Scientist: The target is bacterial molybdopterin converting factor subunit 1: MKTVTIRYFAVLRERRGLAVEQKTTSCETVRELVDTLIAEHRLGLPSALIRVAIDHEFVDPADPLQEGSELVLIPPVAGG

The starting antibody Fv is: VH: EVTLKESGPALVKPTQTLTLTCTFSGFSLSTTRMNAGWIRQPPGKALEWLANIGSKGGKNYNPSLKNRLTISKDTSKNQVVLTMTNMDPVDTATYYCARGLSSRRNVWGQGTMVTVSS VL: DIQMTQSPSSLSASVGDRVTITCLASEDLEAFLAWYQQKPGKAPKLLIYAAILLKSGVPSRFSGSGSGTDYTLTISSLQPEDFATYYCQQYLFFPITFGGGTKVEIK

Backbone model:
Amino acid sequence: MKTVTIRYFAVLRERRGLAVEQKTTSCETVRELVDTLIAEHRLGLPSALIRVAIDHEFVDPADPLQEGSELVLIPPVAGG
Amino acid sequence: EVTLKESGPALVKPTQTLTLTCTFSGFSLSTTRMNAGWIRQPPGKALEWLANIGSKGGKNYNPSLKNRLTISKDTSKNQVVLTMTNMDPVDTATYYCARGLSSRRNVWGQGTMVTVSS
Amino acid sequence: DIQMTQSPSSLSASVGDRVTITCLASEDLEAFLAWYQQKPGKAPKLLIYAAILLKSGVPSRFSGSGSGTDYTLTISSLQPEDFATYYCQQYLFFPITFGGGTKVEIK
């Protein structure tokens, strides 16, 4: 089990109903976590469209999820 | 248990180059995603961020120090190194290394006092 | 660069008092804001990150609040071990910047 911090922006924040939360999870990769969040909170975007940043660096979906990470979920930029 | 230890000279003359080393114990820089960086504090004054190096090797520097800083990571020695050129008496401060600045995994070293004088 | 203005620069308080420290940023931080406690001769300790989340082991009398450019650290009932200097710090954009500090002293 790992505890991570998740930050939601733009449409993801609106659909989740909050900007930041802590989550304890058994997910092993960034992709697993994002998929889980989409399903649990009905975020309405495929994970392929959501970029993730940790410590000011974009990460690969296959990257391991580590204890204490702060993941910034960045949806596509809205047209406009 | 993760610990960080700063090492380097306590006394430096003006114009000399300071090299500080942060040695990590209790985890591996090669296998753990973690940023690490350096912060200094002149006696009685506020904290000032100097530089950091990300887990993928990305480097960021305080622009106010005009290219005097170089940060590097030696994963074989589990170390992060800061080099600061052209030292001046105003650079007298306690120098801290830290991992995971601003994160719940944050850990600081005890700090090392560097005095710059003739 | 994001400038961080911390107030007050110092305050005097008694054990049991409610203490409030503010931090104003020159730009919206999106809650990328941390609070540190530092005692003389010691390294800073992280208290709060993401503006509101307590680091493990931090007493619940500490809380963070705020959004946008305005953030607050509150100590609900000051204890003897809380006399220290407190710093806010933004981590939204490089360079990372700290507030000037707030020294909390015994009255």

How does it sit?

Colleague: All structures and outcomes here are predictions, not measurements. H: and L: mark the binder's heavy and light chains, unprefixed residues are the target's, and numbering runs sequentially along each chain.

The light chain covers the target's strands, with L:Phe32 against Arg7, Phe9 and Val72, and L:Tyr91 hydrogen-bonding to Arg7 and Glu70. The heavy chain meets acidic loops, where H:Arg33 forms a salt bridge with Asp63, and H:Arg104 with Glu67.

Scientist: Call the best design so far the reference. Is H:Arg104Tyr/L:Phe32Leu predicted to improve on it?

Colleague: No, a large step backward. The mutant has no reliable pose to inspect. It removes the charge facing Glu67 and the ring against Phe9, and either loss could matter.

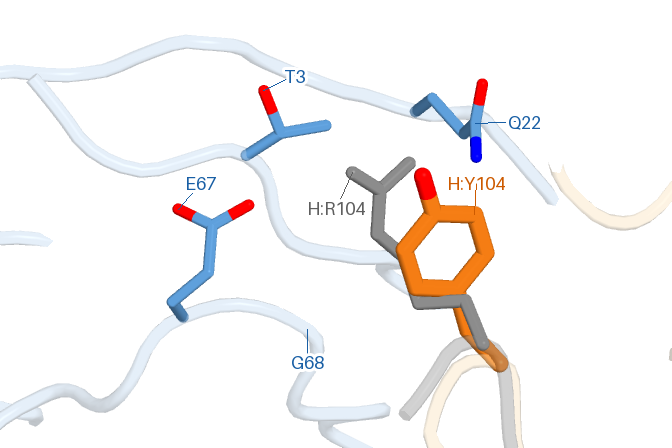
H:Arg104Tyr near Thr3, Gln22, Glu67 and Gly68, with the old side chain gray, the new one orange and target residues blue. These views use one predicted model apiece and draw its polar contacts as dashes; the text counts only contacts that most of the models share.

Scientist: Would ordering L:Leu53Phe give me a better binder?

Colleague: Yes, a better one by prediction, and it becomes the reference. In CDR-L2, leucine touches only Gln22, whereas phenylalanine also reaches Thr5, Val20 and Glu21. The broad ring probably covers these strands more fully.

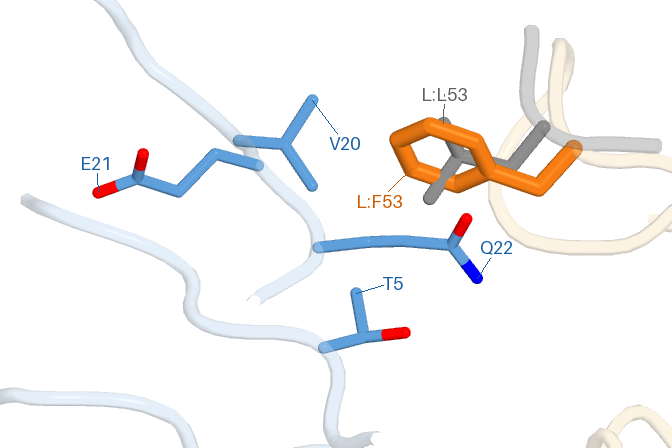
L:Leu53Phe beside Thr5, Val20, Glu21 and Gln22.

Scientist: Does H:Asn35Asp/L:Tyr49Asn hold the target more tightly?

Colleague: Seemingly not; its predicted grip loosens greatly. H:Asn35's hydrogen bond to Asp55 disappears, and in a changed pose, framework residue L:Asn49 bonds to Glu57, where the tyrosine's partner is Gln22. Repulsion between H:Asp35 and Asp55 may contribute.

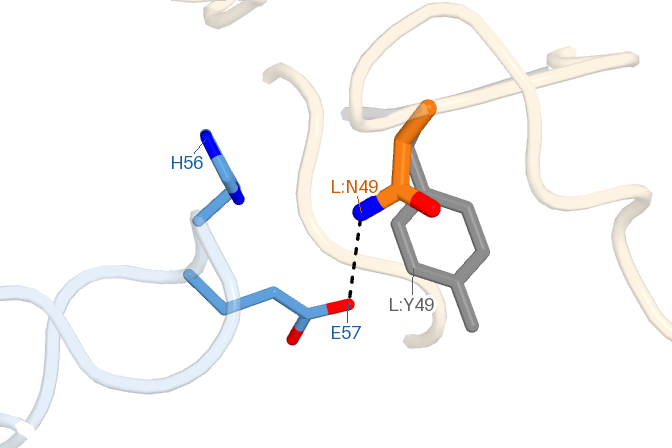
L:Tyr49Asn with His56 and Glu57, the old binder laid onto the new pose.

Scientist: Does H:Arg105Asn/L:Glu30Asp/L:Ile96Leu make the binder weaker?

Colleague: No, it is predicted to be stronger, and all three substitutions carry forward. H:Asn105 keeps the bond to Glu67's backbone but gives up arginine's packing and Gln66 bond. L:Asp30 retains the Arg7 bond and Arg13 salt bridge while leaving Phe9. Neither L:Ile96 nor L:Leu96 makes lasting contact. These contacts don't explain the gain.

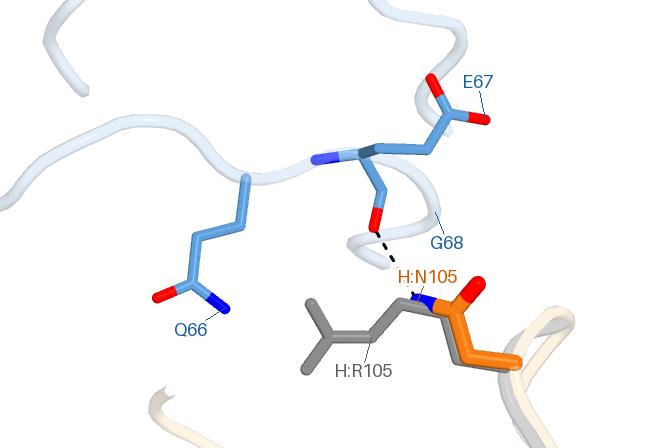
H:Arg105Asn beside Gln66, Glu67 and Gly68.

Scientist: Choose one label for L:Phe32Asp/L:Tyr49Lys: beneficial, detrimental or neutral.

Colleague: Severely detrimental in the prediction, which finds no convincing placement. Charges replace the ring on Phe9 and Val72 and the tyrosine bonded to Gln22. Aspartate probably suits that nonpolar patch poorly.

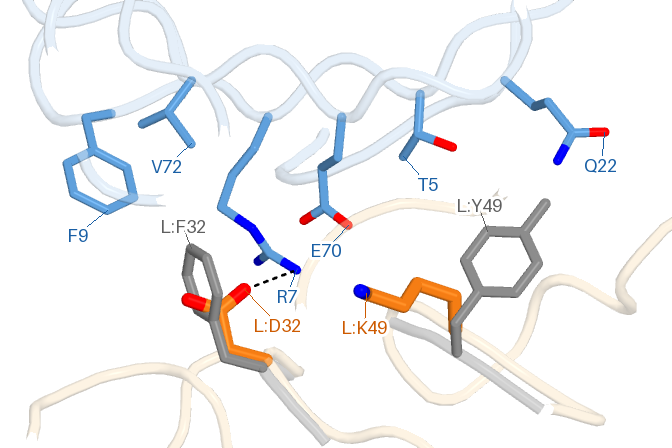
L:Phe32Asp/L:Tyr49Lys near Arg7, Phe9, Gln22 and Val72.

Scientist: Does H:Asn35Ser/L:Ala31Asp/L:Phe53Leu cost us anything?

Colleague: Yes, predicted binding drops. H:Ser35 only grazes Asp55, losing asparagine's hydrogen bond, and L:Leu53 keeps just Gln22. L:Asp31 preserves the backbone bond to Arg7. This mutant alone cannot apportion the blame.

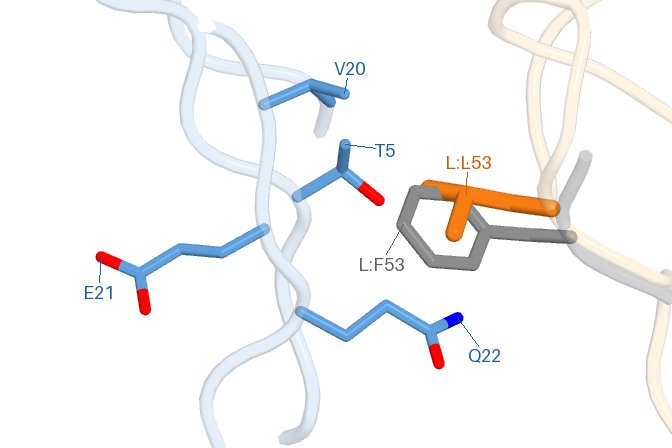
L:Phe53Leu with Thr5, Val20, Glu21 and Gln22.

Scientist: Is H:Arg33Ser/L:Phe32Trp predicted to be an improvement?

Colleague: No, a big step backward. Serine forfeits the Asp63 salt bridge, while tryptophan keeps Arg7 and Val72 but loses Phe9. The missing charge, an oversized ring or both could be responsible.

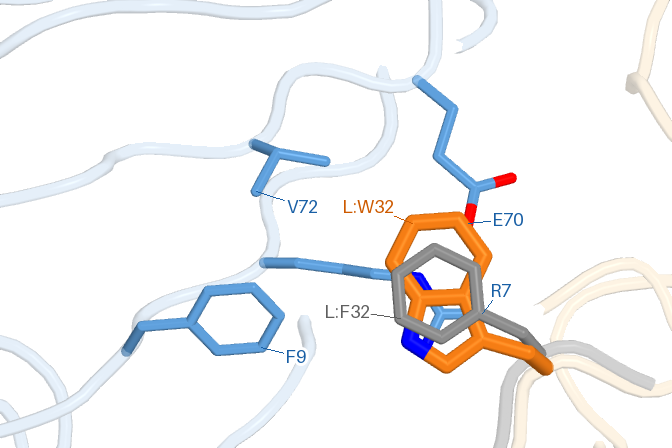
L:Phe32Trp among Arg7, Phe9, Glu70 and Val72.

Scientist: Would ordering L:Phe53Leu alone give me a better binder?

Colleague: No, a worse one is expected. Leucine withdraws from Thr5, Val20 and Glu21. L:Tyr49 picks up Thr5, but apparently cannot make up for the ring.

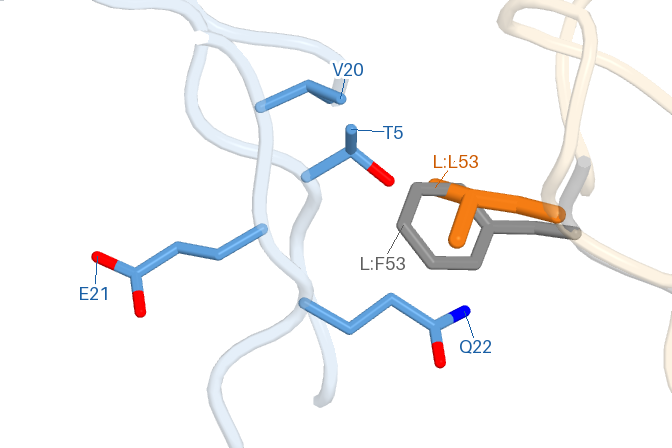
L:Phe53Leu against Thr5, Val20, Glu21 and Gln22.

Scientist: Does L:Phe32Glu/L:Tyr49His/L:Phe53Ser hold on more tightly?

Colleague: Seemingly not; its modelled grip is far looser, with no dependable pose. The aromatic side chains facing Phe9, Val20 and Gln22 become charged or more polar, plausibly stripping away packing across the strands.

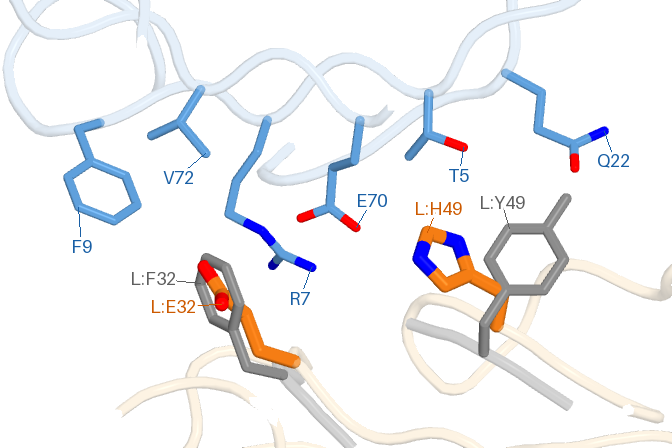
L:Phe32Glu/L:Tyr49His near Arg7, Phe9, Gln22 and Val72.

Scientist: Does H:Thr32Gln/H:Asn105Arg weaken the binder?

Colleague: No, computed binding is about unchanged, so the reference stays. H:Gln32 skims Gln66, as threonine does. H:Arg105 regains packing on Glu67 and Gly68, while bonds to Asp55 and His56 vanish elsewhere, perhaps cancelling any benefit.

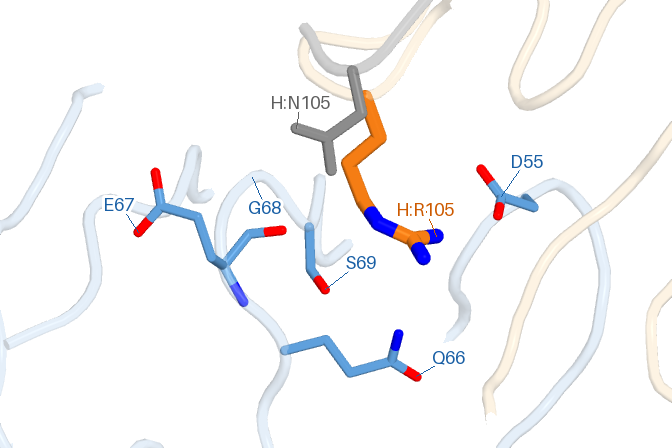
H:Asn105Arg with Gln66, Glu67, Gly68 and Ser69.

Scientist: Is L:Ala31Asp/L:Phe53Leu beneficial, detrimental or neutral?

Colleague: Strongly detrimental, by prediction. Leucine now only brushes Thr5, Val20 and Gln22. The drop exceeds that of L:Phe53Leu alone, suggesting that L:Asp31 adds a cost, although its backbone bond to Arg7 survives.

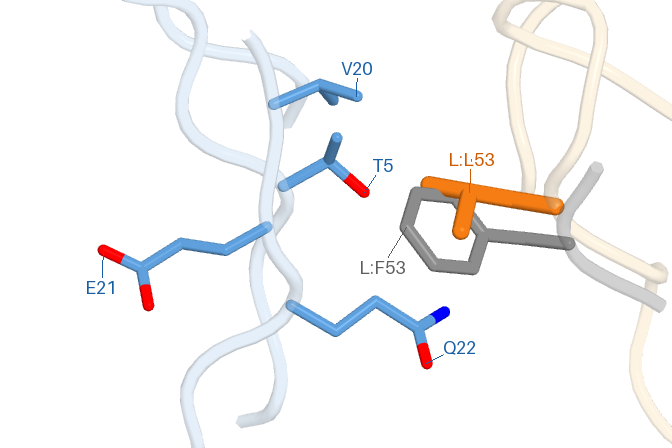
L:Phe53Leu facing Thr5, Val20, Glu21 and Gln22.

Scientist: Does H:Asn35Ser/H:Gly54Leu cost any binding?

Colleague: No, it gains predicted binding and becomes the reference. H:Ser35 trades packing on Asp55 for an added backbone hydrogen bond. In CDR-H2, H:Leu54 rests against Glu57, which glycine hardly reaches. H:Arg33 gains Val59, though some bonds to Glu57 and H:Lys56's salt bridge with Asp63 go. A closer fit to this loop may explain the gain, but the credit belongs to the pair.

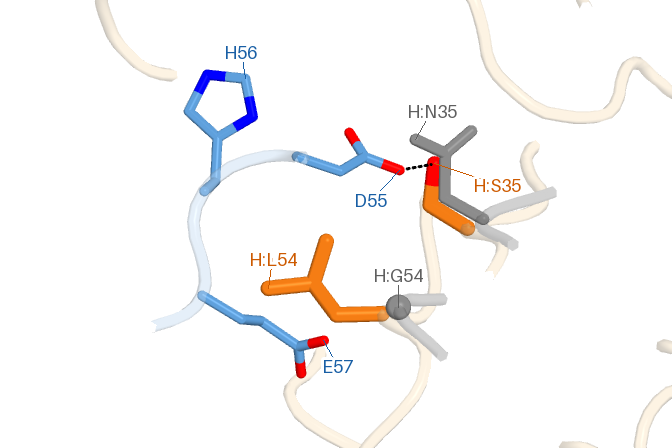
H:Asn35Ser/H:Gly54Leu along Asp55, His56 and Glu57.

Scientist: Is H:Arg104Thr predicted to improve on that?

Colleague: No, roughly equal, so arginine stays. Threonine keeps Gly68 but loses Thr3 and the Glu67 salt bridge, while L:Tyr49 gains Thr5. That bridge may be worth little, as is common when water competes for the charges.

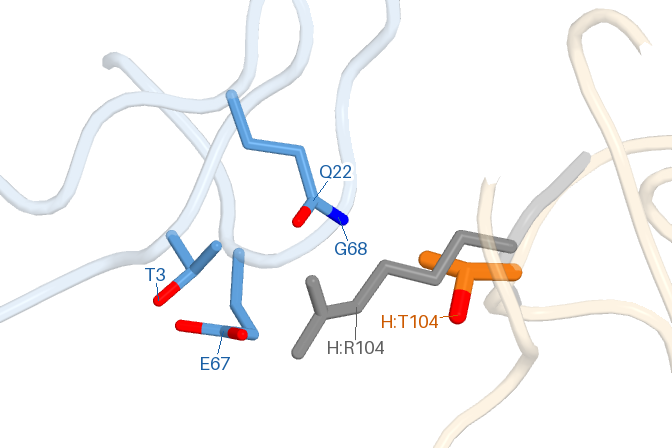
H:Arg104Thr near Thr3, Gln22, Glu67 and Gly68.

Scientist: Would ordering H:Ser35Arg/L:Tyr49Asn/L:Ala50Arg get me a better binder?

Colleague: No, a far worse one is predicted, and its placement is uncertain. The residues bonding to Asp55 and Gln22 are both replaced. Long arginines may crowd sites that held small side chains, and L:Arg50 could repel Arg7.

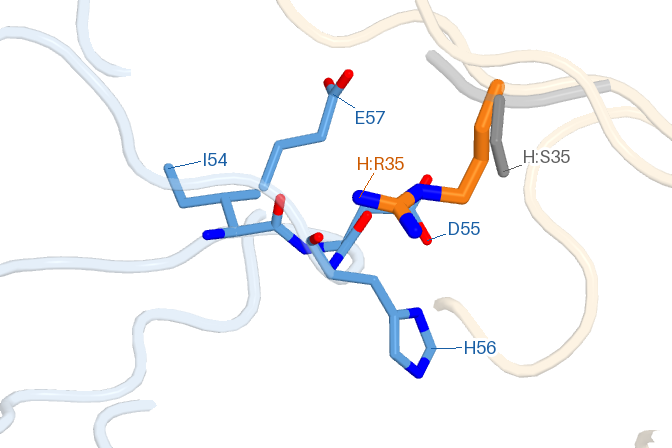
H:Ser35Arg near Ile54, Asp55, His56 and Glu57, the mutant laid onto the earlier design's pose.

Scientist: Does L:Ala50Gln grip the target more tightly?

Colleague: Seemingly not; its computed grip loosens sharply. Alanine scarcely meets Arg7 and Glu70, whereas glutamine bonds to both and touches Val20. However, L:Ala31 and L:Tyr91 lose their Arg7 bonds, and L:Tyr91 its packing on Glu70. The larger side chain seems to make its contacts at its neighbours' expense.

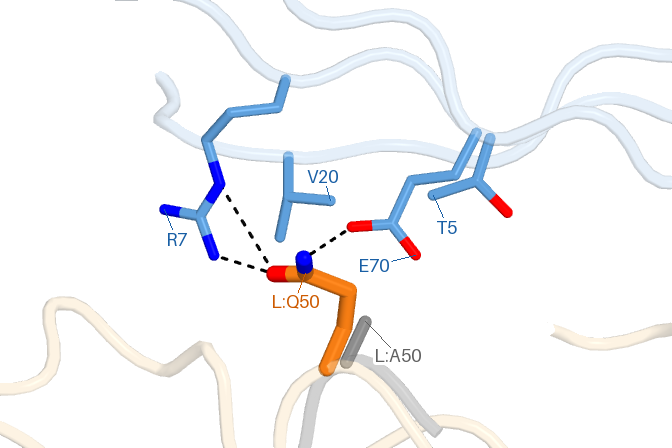
L:Ala50Gln among Thr5, Arg7, Val20 and Glu70.

Scientist: Does H:Ser103Tyr/L:Tyr91Asp/L:Phe94Asn make it a weaker binder?

Colleague: Yes, much weaker in the prediction. H:Tyr103 gains Asp55 and Glu70, where serine only skims Gly68. But in CDR-L3, L:Asp91 loses tyrosine's bonds to Arg7 and Glu70 and puts a negative charge near Glu70, while L:Asn94 lets go of His56. Those changes probably outweigh the new contacts.

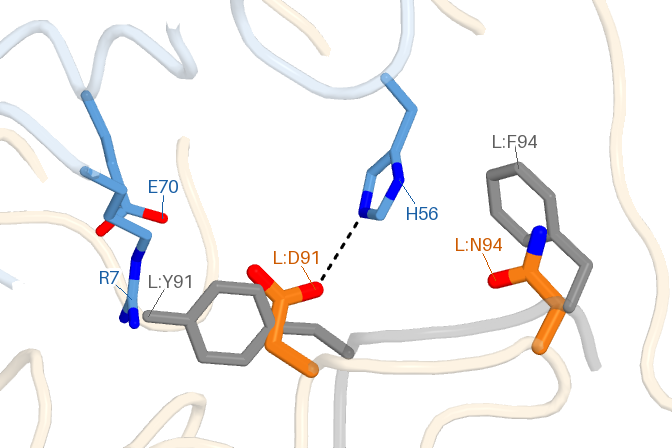
L:Tyr91Asp/L:Phe94Asn beside Arg7, His56 and Glu70.

Scientist: Which label fits H:Lys56Tyr: beneficial, detrimental or neutral?

Colleague: Detrimental, as modelled. Tyrosine keeps the Glu57 contacts but exchanges a bond to Phe58's backbone for one to Asp63. A flexible, positive lysine likely suits this acidic loop better.

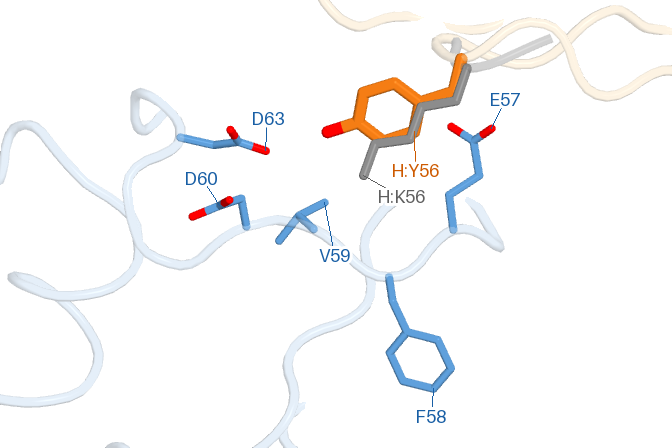
H:Lys56Tyr with Glu57, Phe58, Asp60 and Asp63.

Scientist: Which design is best overall?

Colleague: The one carrying H:Asn35Ser/H:Gly54Leu/H:Arg105Asn and L:Glu30Asp/L:Leu53Phe/L:Ile96Leu. Its interface is confidently modelled, and it is predicted to bind far better than the start: VH: EVTLKESGPALVKPTQTLTLTCTFSGFSLSTTRMSAGWIRQPPGKALEWLANILSKGGKNYNPSLKNRLTISKDTSKNQVVLTMTNMDPVDTATYYCARGLSSRNNVWGQGTMVTVSS VL: DIQMTQSPSSLSASVGDRVTITCLASEDLDAFLAWYQQKPGKAPKLLIYAAIFLKSGVPSRFSGSGSGTDYTLTISSLQPEDFATYYCQQYLFFPLTFGGGTKVEIK

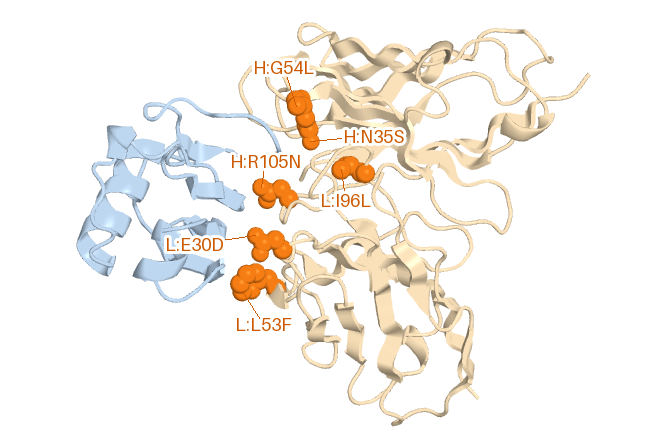
The whole final complex, target pale blue and binder pale orange, with side chains that differ from the start as orange spheres.

Scientist: What does this target want from a binder?

Colleague: The predictions favor aromatic rings over its strands: L:Phe53 across Thr5 and Val20 to Gln22, L:Phe32 on Arg7, Phe9 and Val72, and L:Tyr91 bonding to Arg7 and Glu70. L:Tyr49 and L:Phe94 look worth keeping too, though of all these rings only L:Phe53 is tested alone.

Along the acidic loops, they favor positive H:Lys56 and probably H:Arg33, with small, polar H:Ser35 at Asp55 paired with nonpolar H:Leu54 against Glu57. CDR-H3 appears more tolerant at H:Arg104 and H:Asn105.

They also favor keeping L:Ala50 small, and suggest avoiding acidic replacements for L:Ala31, L:Phe32, L:Tyr91 and H:Ser35. Be wary of any added contact that displaces the existing hydrogen bonds around Arg7.